Shaping a minibinder for the ribonuclease P protein

A phenylalanine stands out on the ribonuclease P protein component from the Patescibacteria group, its ring forming part of a hydrophobic patch bordered by lysines and arginines. This was the site occupied by our 64-residue helical minibinder. Every structure here was computed, and each effect on binding reflects a calculated interface score rather than an experiment.

The target: MLPRLYRLKKKSDFNRLLKNGINSRYFNESLSIKFIGRIESQENSRFGFLVAKKYFKKATLRNKIRRKLRELIGQKLSLIKPGNDIVLIAKPGIENKKSIEIDKSLKIILEQAMLFKTQTK

The starting binder: MTDLEELFLATPDDYDGNWEAFAKDHPEYFPGYDNLSDKEKKEVTDLLESIISKFVEMVLKSEQ

Predicted complex (target, then binder):
């Protein structure tokens, strides 16, 4: 489970993300992303995960997708730049993907957004 | 409407789908939530899910 401090929880932070967020380049079919840097932040990046009822009718399915995304982000926290507010959006079809496929999609979209630390490759 | 759109990005992910916990932490949008009937609580929850769906739809359309 992703630690609570890595989740977005303030309305003002989310409002800023909506109005000034940066879309990454579209990754094929599993995820979309919006994010924005905080001005004076040394703290870890924060994550929101949107799994819309319009596309995922059962609550158990939505919670399963959220848990999977939190798990995969949790595995990468040390590799992700601090100081960003990040929203990941699940796209229709993600429910049919294996964890390794979702993980690949997540890595690609984070790389395209330049949200990985550049220290070592 | 803008204020309602701004709500949905924080919601079920921060609370594991627990709308009651979310409403208690955001009383500025939900004054008196604990005093609502079960029917009224469901109406609030349905509204929030609709707003999340609209936002996701807007994002996905912009990628077309």
């Amino acid at each position: 489970m992703l630690p609570r401090l890595y989740r977005l929880k303030k309305k003002s932070d989310f409002n800023r993300l909506l109005k000034n967020g940066i879309n990454s380049r579209y990754f094929n079919e599993s995820l979309s992303i919006k994010f924005i840097g905080r001005i004076e932040s040394q703290e870890n990046s924060r994550f929101g995960f949107l799994v819309a009822k319009k596309y995922f009718k059962k609550a158990t399915l939505r919670n399963k997708i959220r848990r999977k995304l939190r798990e995969l982000i949790g595995q990468k926290l040390s590799l992700i730049k601090p100081g960003n507010d990040i929203v990941l959006i699940a796209k229709p079809g993600i429910e049919n993907k294996k964890s390794i496929e979702i993980d690949k999609s997540l890595k690609i979209i984070l790389e395209q957004a330049m949200l990985f630390k550049t220290q070592t490759k | 409407m803008t204020d309602l759109e701004e709500l949905f990005l924080a919601t079920p992910d921060d609370y594991d789908g627990n709308w009651e916990a979310f409403a208690k932490d955001h009383p500025e949008y939900f004054p008196g939530y604990d005093n609502l009937s079960d029917k009224e609580k469901k109406e609030v929850t349905d509204l929030l899910e609709s707003i999340i769906s609209k936002f996701v739809e807007m994002v996905l359309k912009s990628e077309q």

That phenylalanine was the target's Phe14, and the binder's first helix lay against it. The third helix crossed target Leu50 and Ile89 and ran beside the loop carrying Lys53 and Lys54. Each variant introduced replacements into the current lead, the best binder up to that point.

We begin with L9A+Y15I+E49R+V59T, which greatly reduced predicted binding. Binder Leu9 had rested on target Phe14 and Leu50, Glu49 on target Lys53, and Val59 on target Lys34 and Ile89, while Tyr15 had no steady partner. The variant could not be placed reliably. Lost hydrophobic surface and added positive charge may both have hurt, and the starting design stayed.

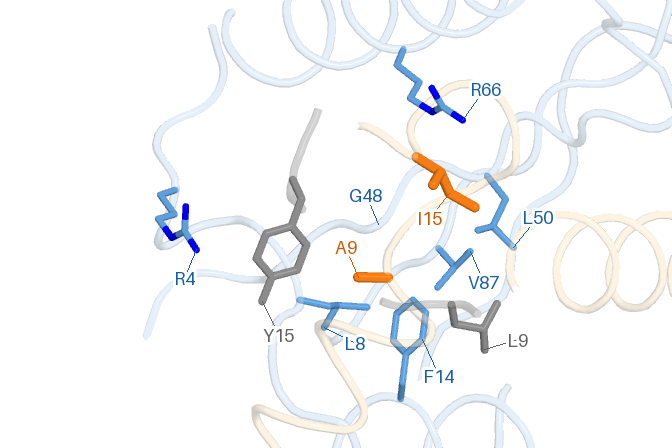
L9A and Y15I are laid onto the earlier pose near target Phe14, Leu50 and Arg66, with old side chains gray, new ones orange and target residues blue. In every panel, a dashed line is a polar contact in that particular model; the text counts only contacts that most of the models share.

With E6L+D14N+S53D, predicted binding was essentially unchanged. The pose shifted, and binder position 6 lost its contact with target Asn15, while position 14 remained marginal. In the third helix, Asp53 hydrogen-bonded to the backbone of target Lys53 as well as Lys54, where serine had reached only the latter. Gains and losses may have cancelled, and nothing was carried forward.

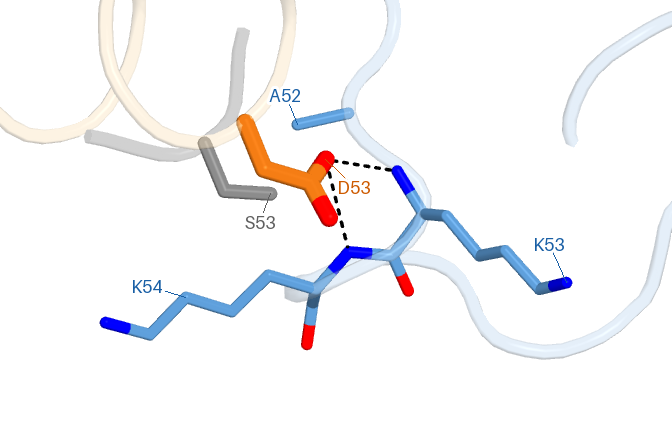
S53D is shown beside target Ala52, Lys53 and Lys54.

F8V+E63I was far inferior by the score. Binder Phe8 had only grazed the hydrophobic patch, but Glu63, at the end of the third helix, had a hydrogen bond to target Ser32 and a salt bridge to Lys91. Isoleucine can make neither, which offers a possible explanation, although no dependable pose emerged.

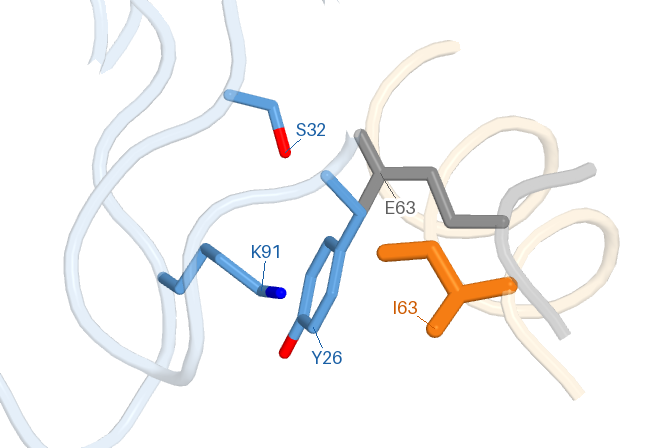
E63I is overlaid on the earlier pose near target Ser32 and Lys91.

Next came A10M+H26F+F55V, a poorer predicted binder. Binder Ala10 had touched target Phe14, His26 had no lasting contact, and Phe55 had nestled among target Leu18, Lys34 and Leu50. The new placement was uncertain, but valine probably could not fill the space left by the ring, and methionine may have crowded the first helix.

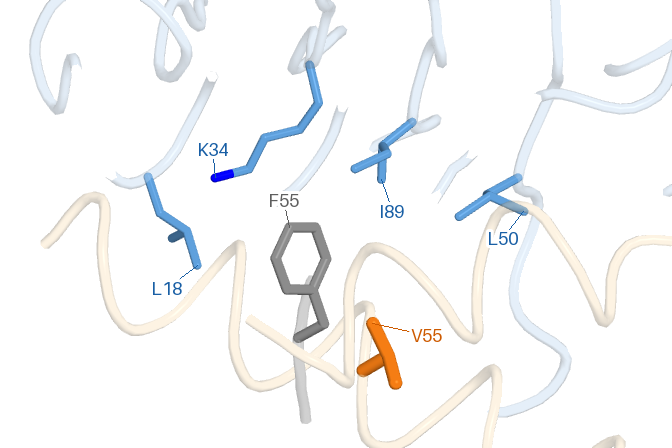
F55V appears among target Leu18, Lys34, Leu50 and Ile89.

Predicted affinity fell steeply with Y29H+E49R. Binder Tyr29 sat in a loop without steady target contact, whereas Glu49 lay against target Lys53. An arginine there would plausibly be repelled, but without a trustworthy pose, an effect of the loop replacement on the binder's fold remained possible too.

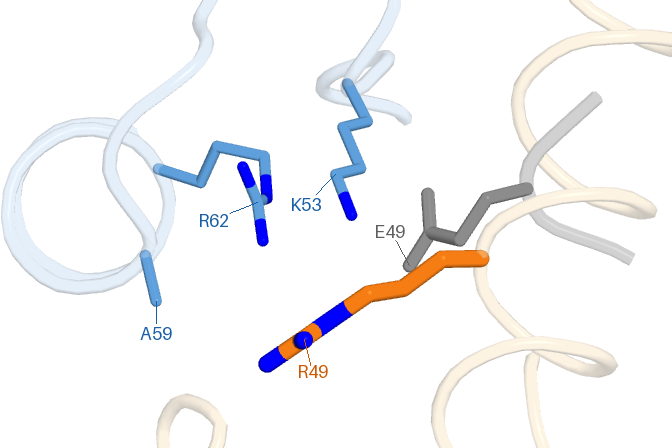
E49R is shown with target Lys53, Ala59 and Arg62.

L9F+Y29I+E49K was much less likely to bind, by the model. It again put a positive charge where binder Glu49 had met target Lys53, and it enlarged the leucine lying on target Phe14 and Leu50. No convincing complex formed. Every basic replacement at position 49 had fared badly, though always alongside other changes.

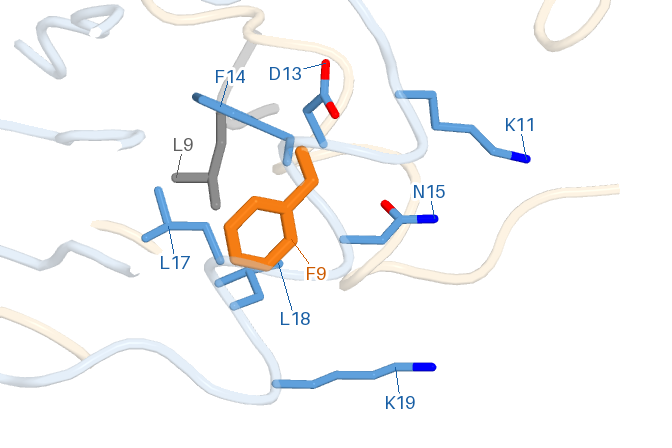
L9F is laid onto the earlier pose near target Phe14, Asn15 and Leu18.

A10S+D14N+E57D improved predicted binding and became the current lead. In a shifted pose, binder Ser10 gave up alanine's contact with target Phe14 and just brushed Lys10, while binder Asn14 had no steady partner. Asp57, in the third helix, kept the salt bridge to target Lys54 and added a hydrogen bond to Tyr55. The shorter acid may have suited that loop, although it was not tested alone.

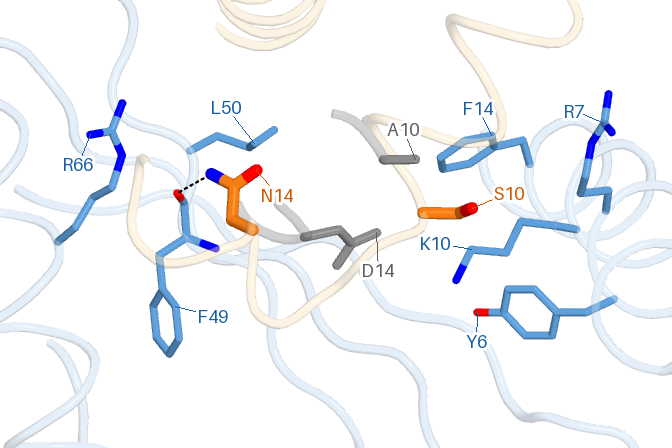
A10S and D14N are shown near target Arg7, Lys10 and Phe14.

On that background, predicted affinity rose sharply with P12Q+S53T, and both replacements were kept. Binder Pro12 had hardly reached the target, but Gln12 hydrogen-bonded to the backbone of target Phe49 and leaned on Leu50. Binder Thr53 kept the backbone bond to target Lys54 and packed against it, though the bond to Lys53 went. Elsewhere, binder Phe55 and Met58 gained contacts with target Phe14 and Leu18, respectively. An amide suits exposed strand backbone, and removing proline may also have eased the first helix.

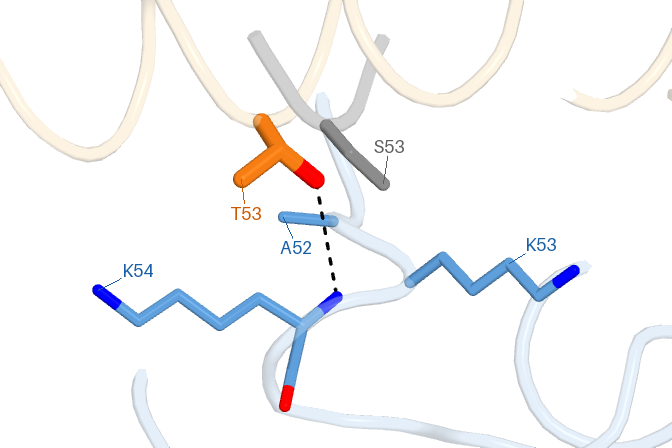
S53T appears beside target Ala52, Lys53 and Lys54.

E6K+I52F gave a far poorer predicted binder. In the current lead, Glu6 hydrogen-bonded to target Asn15 and the Phe14 backbone, and binder Ile52 fitted against target Leu50 and Ala52. The variant had no reliable placement. Perhaps the ring was too bulky, or the lysine unwelcome on so basic a surface.

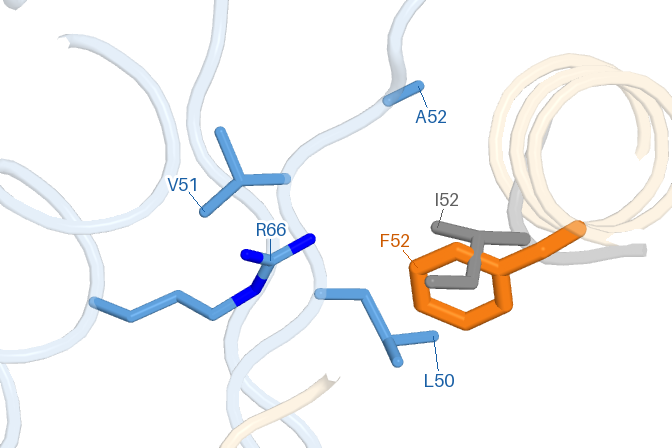
I52F is overlaid on the earlier pose beside target Leu50, Val51 and Ala52.

With L7A+E49Y+T53N, predicted binding was strongly reduced. Shortening binder Leu7 removed its packing against target Lys10, and Tyr49 offered target Arg62 a hydrogen bond in place of a salt bridge. Binder Asn53 added a backbone bond to target Lys53, but binder Leu9 came off target Leu50. The lost packing and charge pairing apparently outweighed the new polar contacts.

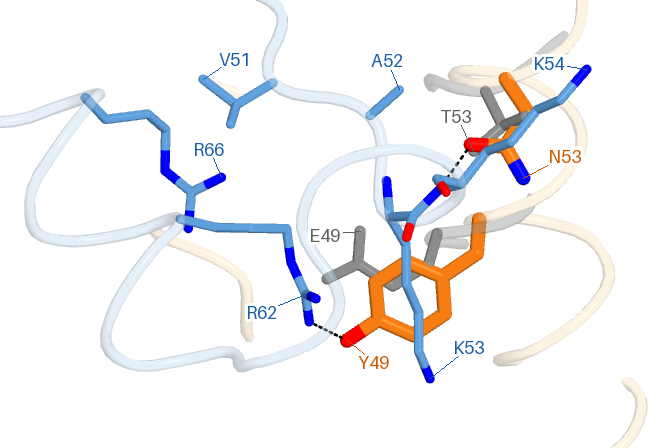
T53N and E49Y are shown with target Lys53, Lys54 and Arg62.

By the score, L7D+N14S+T53D+V56F was markedly inferior. Binder Val56 had been enclosed by target Leu50, Ala52, Tyr55 and Ile89, probably leaving little room for phenylalanine. The variant also replaced the leucine on target Lys10, the threonine on Lys54 and a lightly engaged asparagine. Its pose was too uncertain to separate these effects.

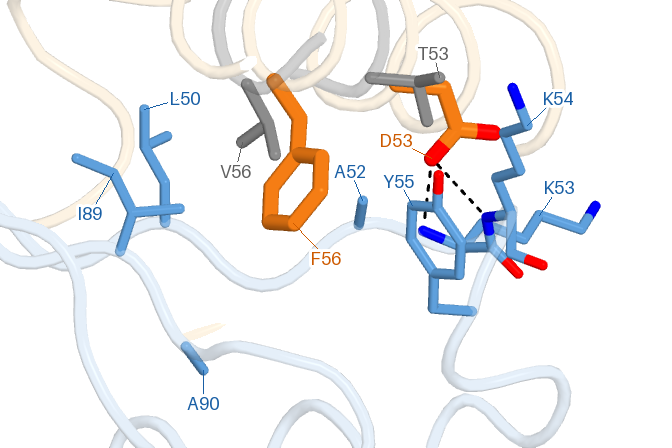
V56F and T53D appear among target Ala52, Lys54, Tyr55 and Ile89.

N14L+V56W+D57Q made the design far less likely to bind, by the model. Tryptophan asked still more of the space around binder Val56, and glutamine removed the charge that paired binder Asp57 with target Lys54. Either could have mattered, as could losing the binder's peripheral Asn14, and no clear pose was found.

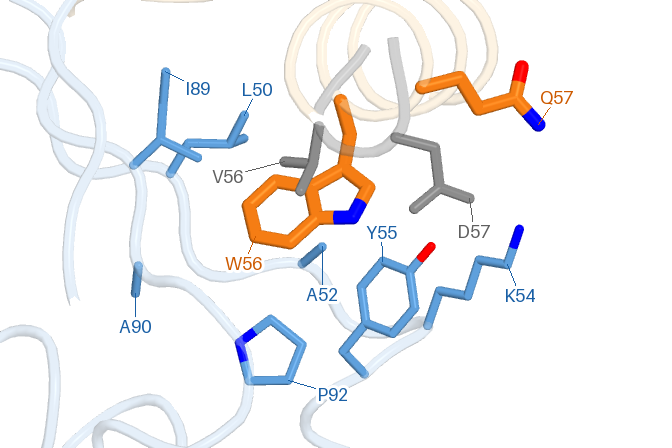
V56W and D57Q are shown near target Leu50, Lys54, Tyr55 and Ile89.

E6I+E20S+L60A+S62E was a better predicted binder and took over as the current lead. Binder Ile6 traded glutamate's hydrogen bonds for packing on target Lys11. Binder Glu62 retained serine's hydrogen bond to target Asn23 and added a salt bridge to Lys34. Ala60 surrendered leucine's contacts with target Tyr55 and Lys91, and position 20, in the second helix, stayed unengaged. Binder Asn14 also gained a bond to the backbone of target Leu8. The added charge pair may have helped, but the credit belonged to the set.

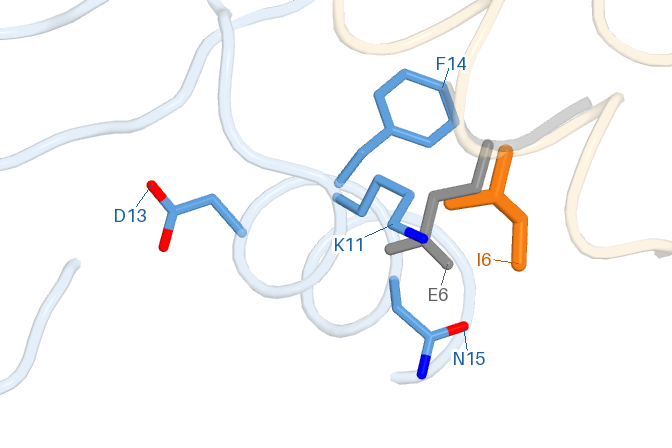
E6I is shown beside target Lys11, Phe14 and Asn15.

Predicted affinity fell a long way with Q12E+E62D. Binder Glu12 still touched target Leu50 but lost the hydrogen bond to the Phe49 backbone, plausibly because a carboxylate cannot donate one as an amide can. The shorter Asp62 held on to target Lys34 but no longer bonded to Asn23. Contacts made by binder Ser10 and Asp13 also slipped.

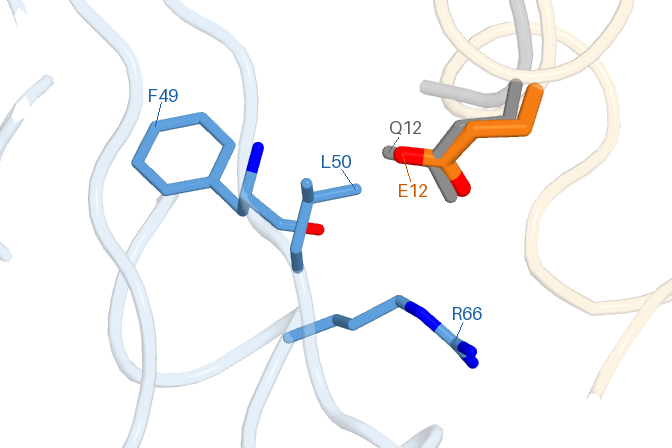
Q12E appears with target Phe49, Leu50 and Arg66.

S10A+D13F+D16E+V59N greatly reduced predicted binding. Binder Asp13 had linked the backbone of target Phe49 with a salt bridge to Arg70, whereas Phe13 offered only packing. Ala10 lost a backbone bond to target Lys9, the loop residue Glu16 exchanged target Arg67 for Arg7 while keeping Arg70, and Asn59 put a polar group on target Ile89. Extra hydrophobic contact seemingly could not compensate.

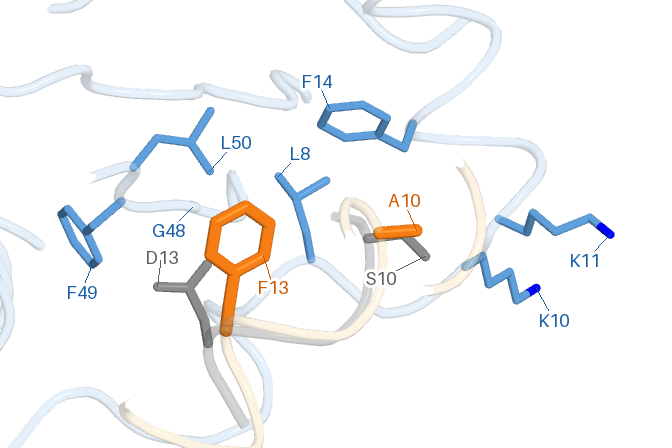
D13F and S10A are shown near target Leu8, Phe14 and Phe49.

D3E+I52F+E62Q+E63F was far inferior by the score. Binder Asp3 had paired with target Lys11, Glu62 with target Lys34, and Glu63 had hydrogen-bonded to target Ser24 and Ser32. The variant could not be positioned with confidence. It repeated two suspect changes, a ring at binder position 52 and a nonpolar side chain at 63.

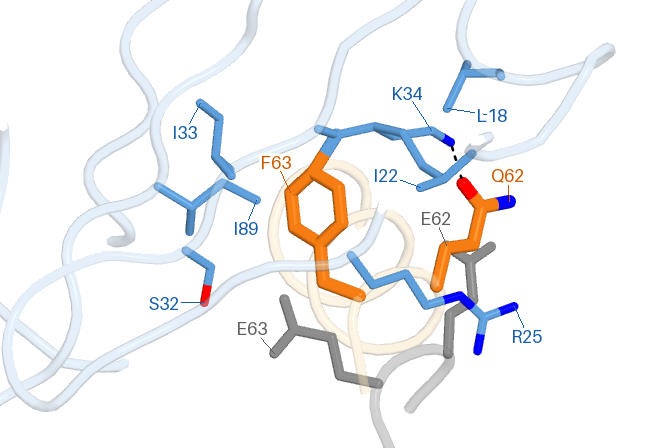
E63F and E62Q appear beside target Ser32, Lys34 and Ile89.

S10A+D13M was less likely to bind, by the model. Binder Ala10 preserved serine's contacts this time. Met13 lay against target Arg7, Phe49 and Arg70 but made none of aspartate's hydrogen bonds or its salt bridge. Together with the phenylalanine result, this suggested that the position needed its polar interactions.

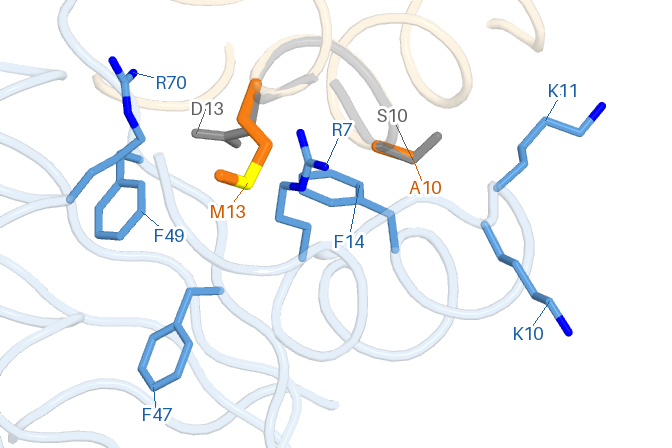
D13M and S10A are shown with target Arg7, Phe14, Phe49 and Arg70.

With Q12H+N14D+D57E, predicted affinity fell. Binder His12 reproduced glutamine's contacts. Asp14 formed salt bridges to target Arg4, Arg7 and Lys9 at the expense of asparagine's hydrogen bonds to Arg4 and Leu8, and binder Glu57 kept target Lys54 but lost Tyr55. Well-placed hydrogen bonds may have been worth more here than additional charge pairs.

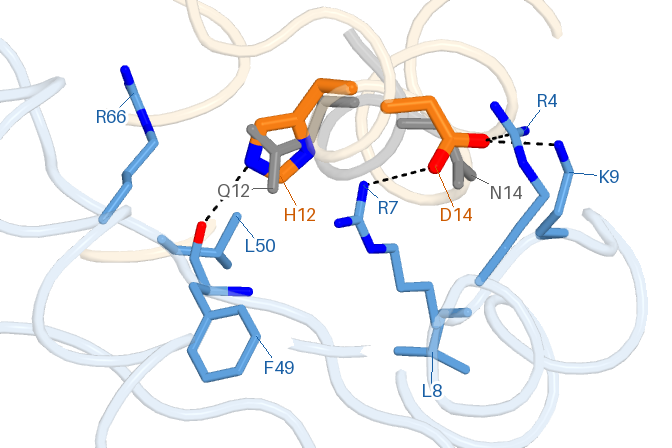
N14D and Q12H appear near target Arg4, Arg7, Lys9 and Phe49.

The best design overall therefore carried E6I+A10S+P12Q+D14N+E20S+S53T+E57D+L60A+S62E, and it was a far better predicted binder than the start.

Its sequence: MTDLEILFLSTQDNYDGNWSAFAKDHPEYFPGYDNLSDKEKKEVTDLLESIITKFVDMVAKEEQ

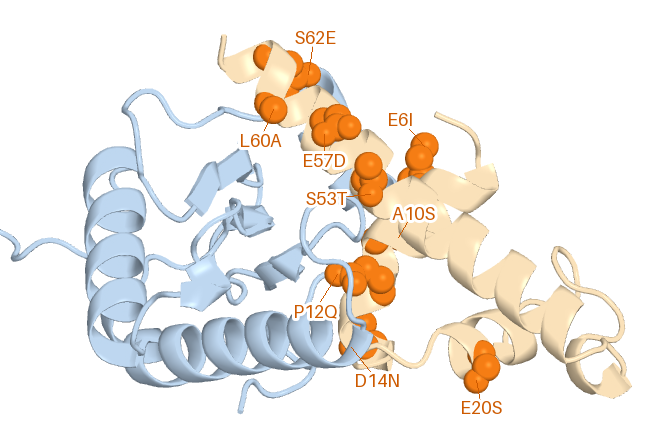
The final complex is shown with the target pale blue, the binder pale orange and the side chains that differ from the start as orange spheres.

So what did this target want? The predictions favored a hydrophobic center of binder Leu9, Ile52, Phe55, Val56 and Val59, covering target Phe14, Leu18, Leu50, Ala52 and Ile89. Along the binder's first helix, they favored a hydrogen-bond donor at 12 and aspartate at 13, both reaching the backbone of target Phe49, with asparagine at 14. On the third helix, they favored Thr53 and the short acid Asp57 against the target's Lys54 loop. Around the edge, binder acids at 16, 49 and 62 met the target's arginines and lysines, and Glu63 met its serines.

Because replacements always came in groups, these preferences remain inferences. With that caution, the predictions argued against positive charge at binder positions 6 and 49, aromatic bulk at 9, 52 and 56, smaller side chains at 9 and 55, and nonpolar ones at 13 and 63. Even on this basic surface, they favored keeping the hydrogen-bonding amides at 12 and 14 over turning them into acids.